The target is a DUF2442 domain-containing protein from Rhodospirillales, possibly a single domain of it. Its binding site spans helices, strands and loops, mixing nonpolar and charged side chains.

Target sequence: MNLFEITAAVAHPDHTVTITWTDGMIGVVDFLPIIDRGGWFTPLRDGDYFAATMVVLPGGAGVTWPEEIDYSADFLRLVAFPDGLPG

The starting binder, an antibody Fv: VH: QVQLVQSGAEVKKPGASVKVSCKAFGYTSTLPSTHWVRQAPGQGLEWVGWINRVRGRTNYAQKFQGRVTMTRDTSISTAYMELSRLRSDDTAVYYCARENMLLLIMVIWGQGTMVTVSS VL: DIQMTQSPSSVSASVGDRVTIACRASESIDYNVNWYQQRPGKAPQLLIYAASTLYSGVPSRFSGSGSGTDFTLTINSLQPEDFATYYCQQEYTKRGTFGGGTKLEIK

Residues are numbered sequentially along each chain. On the target, I34, W40, F41, Y71 and F75 offer hydrophobic surface, R37 is basic, and E68 and D70 are acidic. All structures and binding effects here are computed, and none has been tested by experiment. The starting design is the first baseline.

The first variant combines heavy-chain V to T at position 54 with light-chain E to D at 91 and Y to R at 92, and its predicted binding is probably indistinguishable from the baseline. T54 adds a hydrogen bond to target D70, and D91 replaces a backbone hydrogen bond to target R37 with a salt bridge. R92 trades packing on target G39 for hydrogen bonds to its backbone and to target T42. These polar gains may only repay the cost of displacing water, and the mutations are dropped.

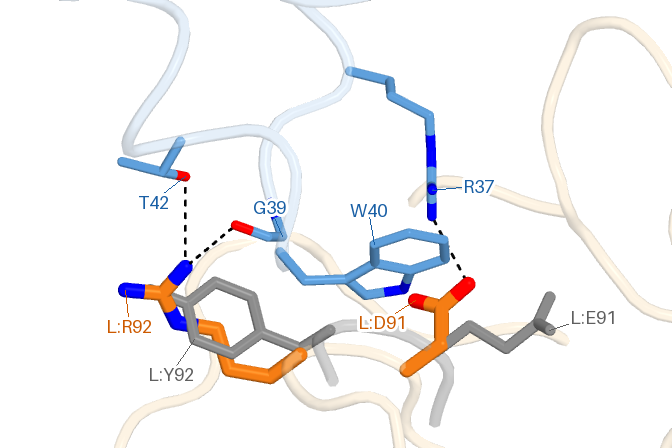
Light-chain Y to R at 92 and E to D at 91 near target R37, G39, W40 and T42, with old side chains gray, new ones orange and target residues blue. Here and below, any dashes link polar atoms that lie close in one sampled model; some don't hold up in repeat predictions, and the text doesn't count them.

For heavy-chain L to F at position 104 with light-chain T to Y at 93, the computed verdict is detrimental. L104 rests against target F41 and Y71, while T93 only grazes target W40. The variant cannot be placed reliably, so its contacts are unknown, though either larger ring might crowd this aromatic surface. The baseline stands.

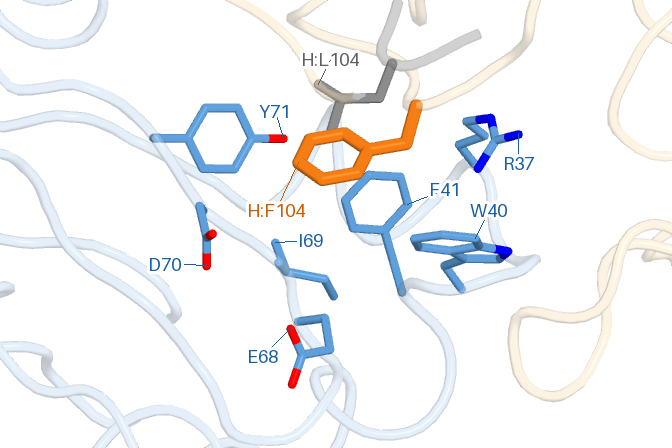
Heavy-chain L to F at 104 near target W40, F41 and Y71.

Heavy-chain T to I at position 30 appears, in the model, to have no real effect on binding. Threonine hardly reaches target S72 and D74, whereas isoleucine packs against both. Nonpolar contact with polar residues may be worth little, and the mutation is set aside.

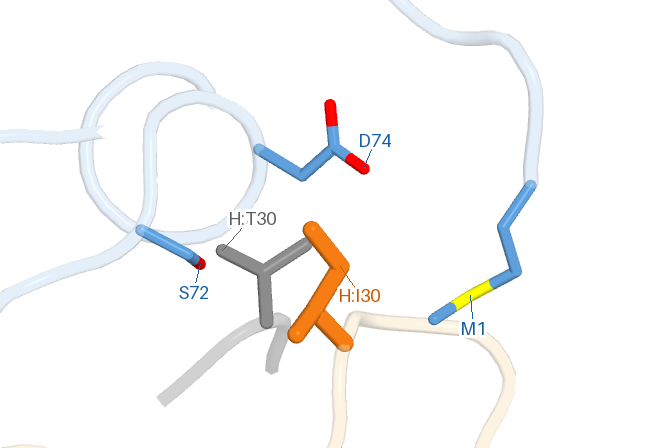
Heavy-chain T to I at 30 near target S72 and D74, with the old binder overlaid on the new pose.

Once light-chain K to R at position 94 is introduced, the predicted interaction strengthens. Both residues lie against target W40 and hydrogen-bond to the backbone of target E68, so their contacts do not explain the gain. Arginine's flat guanidinium group may suit the indole ring better. Elsewhere, heavy-chain L103 and L104 gain packing on target R37 and W40, respectively. This variant becomes the baseline.

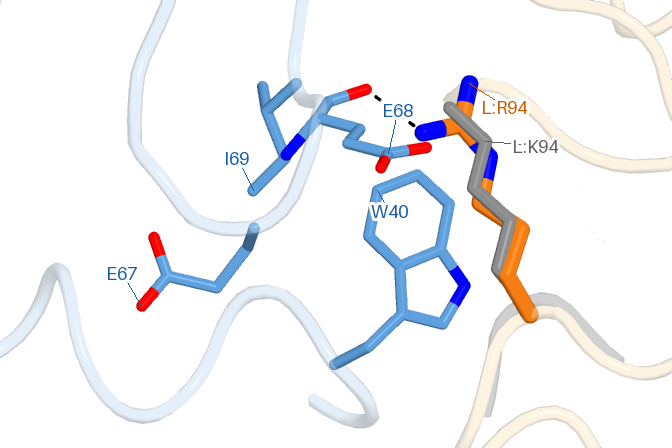
Light-chain K to R at 94 near target W40, E67 and E68.

Heavy-chain T to I at position 30 and V to L at 54, with light-chain E to D at 91, are expected to make binding tighter than the baseline. I30 exchanges hydrogen bonds to target S72 and D74 for packing on target D74 and F75. L54 extends its contact from target L57 to D70 and S72. D91 keeps a salt bridge with target R37 and adds a backbone hydrogen bond. No single mutation can be credited, and all three are carried forward.

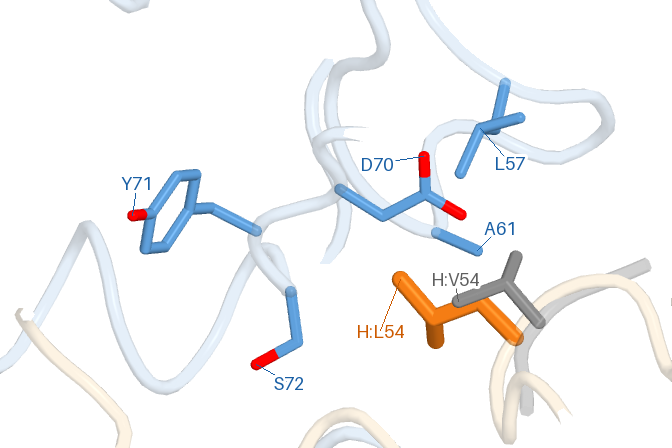
Heavy-chain V to L at 54 near target L57, D70 and S72.

Pairing heavy-chain L to F at position 54 with light-chain R to K at 94 is computed to be inconsequential. F54 spreads onto target A61, G62 and Y71. K94 stays on target W40, adding a hydrogen bond to the target's E67 backbone and a salt bridge with its E68. Since arginine was favored earlier, the two changes may offset each other. Neither is kept.

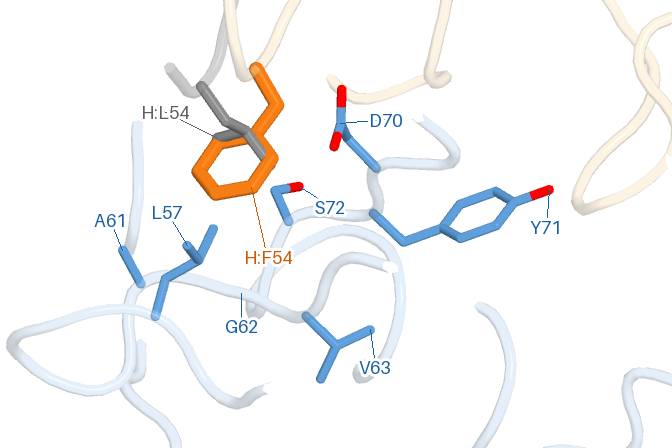
Heavy-chain L to F at 54 near target L57, A61, G62 and Y71.

Heavy-chain N to Y at position 52 with light-chain R to F at 94 appears to impair modelled binding. N52 hydrogen-bonds to target D70, whereas tyrosine merely brushes that region. F94 still meets target W40 but brings no positive charge to its acidic surroundings. Either loss could be responsible, and the baseline holds.

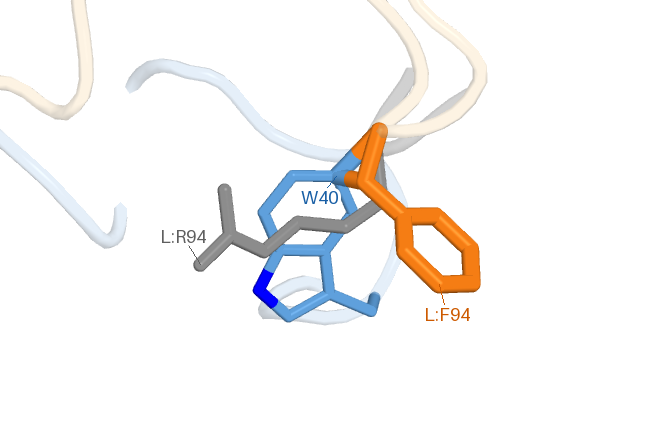
Light-chain R to F at 94 beside target W40, with the old binder overlaid on the new pose.

With heavy-chain R to D at position 53 and I to A at 105 in place, the predicted interaction strengthens. The old residues only skim target S72 and R37, respectively, and neither replacement makes a lasting contact. The binder shifts, however: heavy-chain R57 settles against target D70, heavy-chain M101 meets target Y71, and heavy-chain L104 leaves Y71 and gains target R37. The benefit is probably indirect. Both mutations join the baseline.

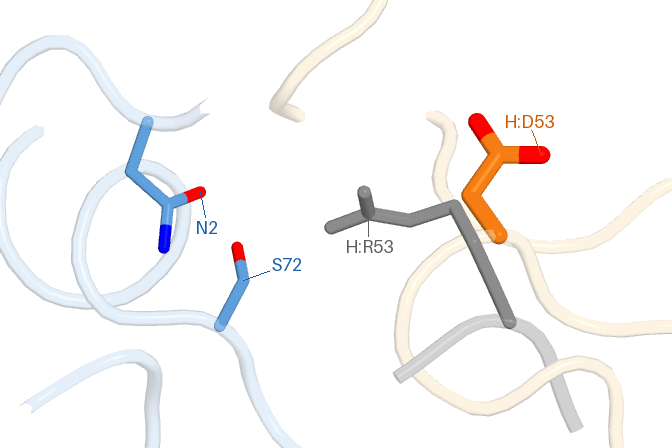
Heavy-chain R to D at 53 near target N2 and S72.

A variant with heavy-chain L to V at position 54 and light-chain I to F at 29 is predicted to bind more tightly than the baseline. V54 gives up target L57 and A61, keeps D70 and S72, and adds Y71. Light-chain position 29 has no stable target contact in either form, so any effect there may come through loop shape. Heavy-chain L31 and P32 gain packing on target F75 and Y71, respectively. Both mutations are retained, their shares unresolved.

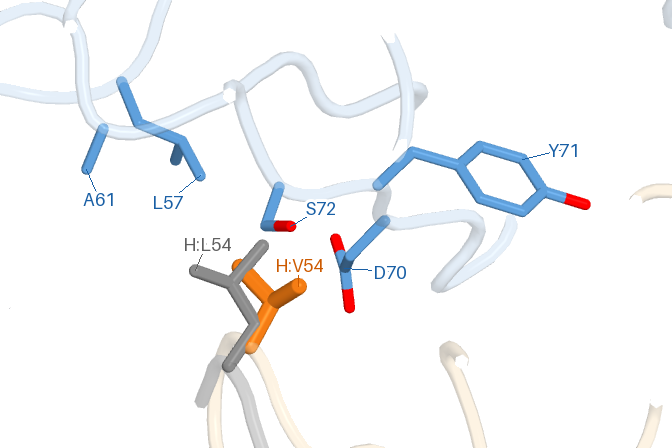
Heavy-chain L to V at 54 near target L57, D70, Y71 and S72.

The computed verdict on light-chain Y to K at position 31 is inconsequential. Packing against target R37 gives way to a salt bridge with target D36, apparently an even trade. Tyrosine stays.

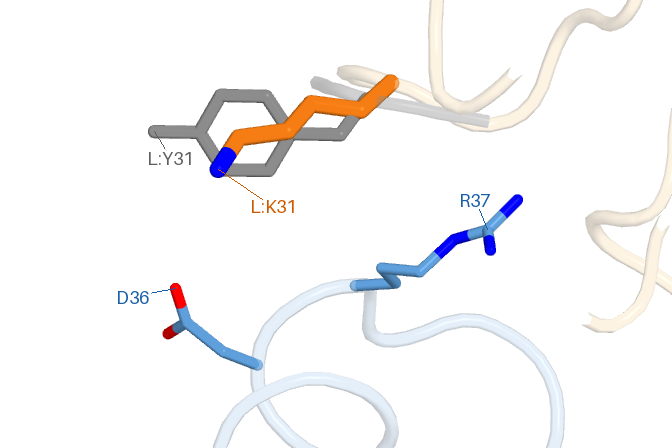
Light-chain Y to K at 31 near target D36 and R37.

Heavy-chain Y to S at position 27 with light-chain Y to G at 31 appears to impair predicted binding severely. S27 gains a hydrogen bond to the backbone of target G84, where tyrosine had no steady contact, but G31 all but loses target R37. Removing two rings may also deprive the loops of support, and glycine adds flexibility. The variant is discarded.

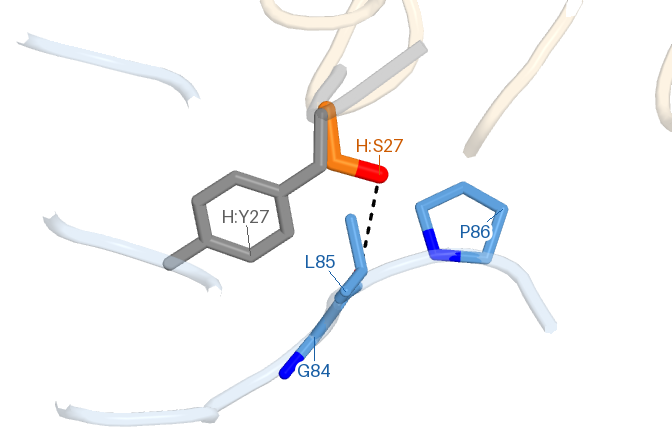
Heavy-chain Y to S at 27 near target G84, L85 and P86.

Once heavy-chain L to V at position 102, heavy-chain L to Q at 104 and light-chain T to L at 93 are introduced, the modelled interaction weakens sharply. In the baseline, L102 nestles among target F31, I34, Y71, F75 and V79, L104 lies against target I34, R37, W40 and F41, and T93 grazes target W40. No dependable pose emerges for the variant, but shortening one leucine and making the other polar plausibly spoils the hydrophobic fit. The baseline is unchanged.

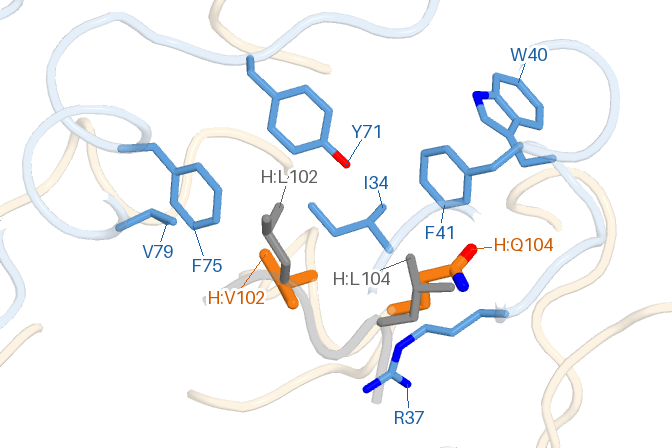
Heavy-chain L to V at 102 and L to Q at 104 near target I34, W40, F41, Y71 and F75.

Heavy-chain R to D at position 55 is expected to leave binding far looser than the baseline. Arginine lies along target L57 and D70, whereas aspartate loses that packing and puts a negative charge close to D70. Repulsion is a likely cause, and arginine stays.

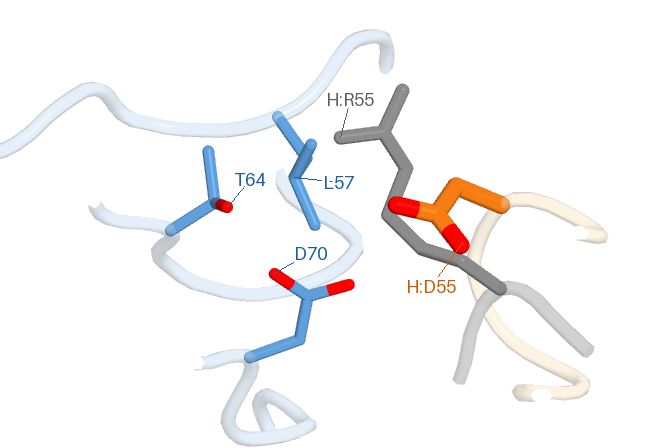
Heavy-chain R to D at 55 near target L57, T64 and D70.

Heavy-chain L to S at position 102 is computed to be detrimental. Serine scarcely reaches target I34 and R37, abandoning the hydrophobic cluster that leucine occupies. This lone mutation suggests that nonpolar bulk matters here, and leucine is kept.

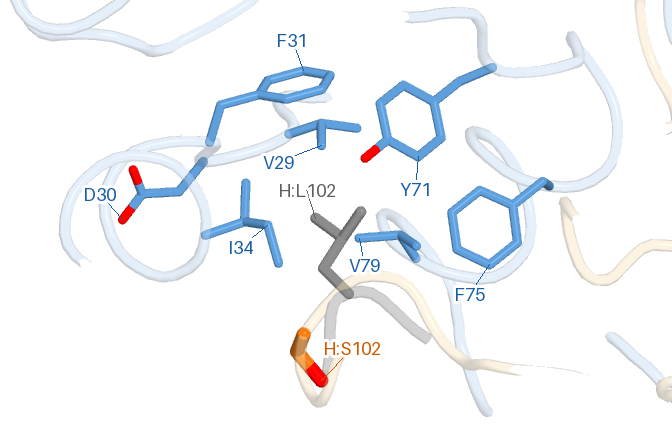
Heavy-chain L to S at 102 near target F31, I34, Y71, F75 and V79.

Heavy-chain Y to M at position 27 with P to M at 32 appears to leave predicted binding about the same. M27 finds new contacts with target L78 and G84, and M32 adds target S72 to proline's partners, Y71 and F75. Heavy-chain M101 meanwhile moves off target L78 and V79, perhaps cancelling the gains. The baseline remains.

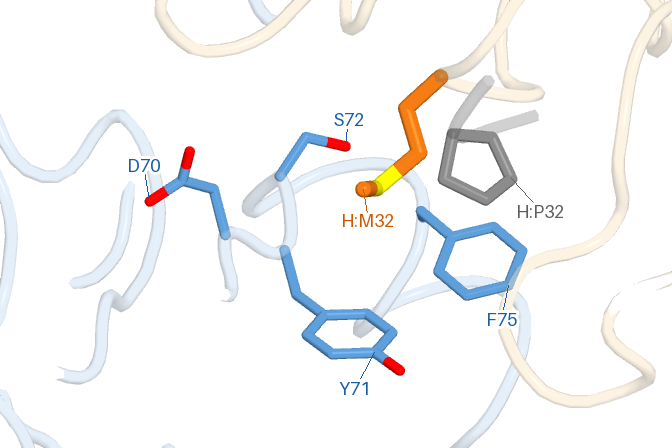
Heavy-chain P to M at 32 near target Y71, S72 and F75.

After heavy-chain L to F at position 31 and light-chain Y to I at 92 are introduced, the predicted interaction weakens greatly. L31 rests on target F75 and Y92 on target G39, but neither replacement holds a contact. Heavy-chain P32 also loses its packing, and heavy-chain N52 its hydrogen bond, suggesting a wider disturbance that cannot be assigned to either mutation. Both are rejected.

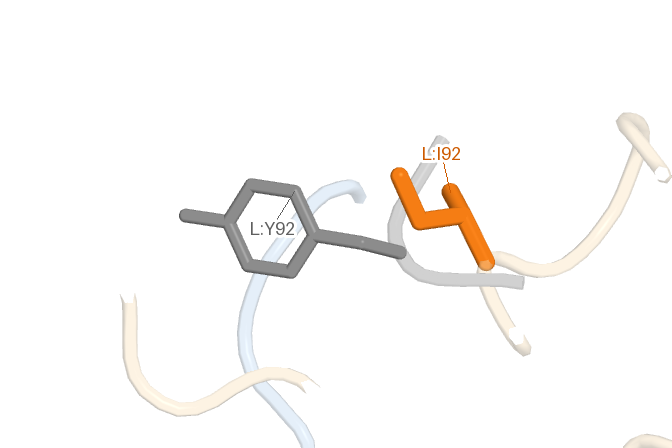
Light-chain Y to I at 92, with the old binder overlaid on the new pose and no target residue close enough to draw.

The best design carries heavy-chain I30, D53 and A105 with light-chain F29, D91 and R94. It is predicted to bind far better than the start, and its interface is modelled with confidence.

Final sequence: VH: QVQLVQSGAEVKKPGASVKVSCKAFGYTSILPSTHWVRQAPGQGLEWVGWINDVRGRTNYAQKFQGRVTMTRDTSISTAYMELSRLRSDDTAVYYCARENMLLLAMVIWGQGTMVTVSS VL: DIQMTQSPSSVSASVGDRVTIACRASESFDYNVNWYQQRPGKAPQLLIYAASTLYSGVPSRFSGSGSGTDFTLTINSLQPEDFATYYCQQDYTRRGTFGGGTKLEIK

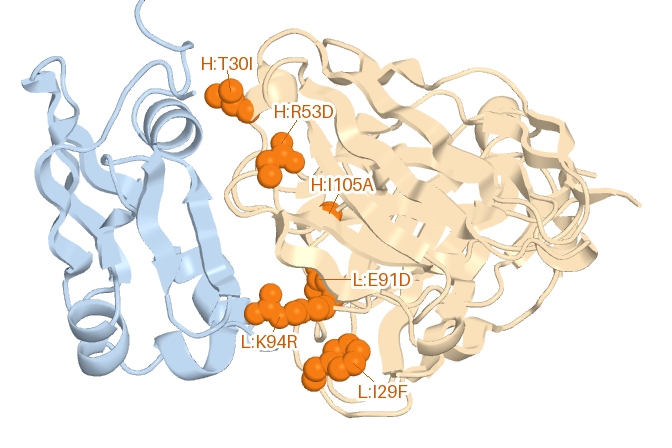
The final complex, with the target pale blue, the binder pale orange and side chains that differ from the start as orange spheres.

Against this target, the predictions favor a hydrophobic center with complementary charges around it. Leucines at heavy-chain 102 and 104 cover the target surface formed by I34, W40, F41, Y71 and F75, supported by heavy-chain L31 and P32. Target E68 and D70 are met by arginines at heavy-chain 55 and 57 and a compact hydrogen-bonding residue at heavy-chain 52. In the light chain, the models favor arginine at 94 against target W40, retain tyrosine at 92 against target G39, and accept tyrosine or lysine at 31. Positions with little direct contact also deserve attention, as the heavy-chain D53 and A105 pair suggests.

The predictions disfavor an acid beside target D70 and a small polar residue at heavy-chain 102. On the less direct evidence of combined mutations, they also discourage phenylalanine or glutamine at heavy-chain 104, rings at heavy-chain 31 and 52, and light-chain G31, I92 and F94. Extra contacts alone often bring no predicted gain.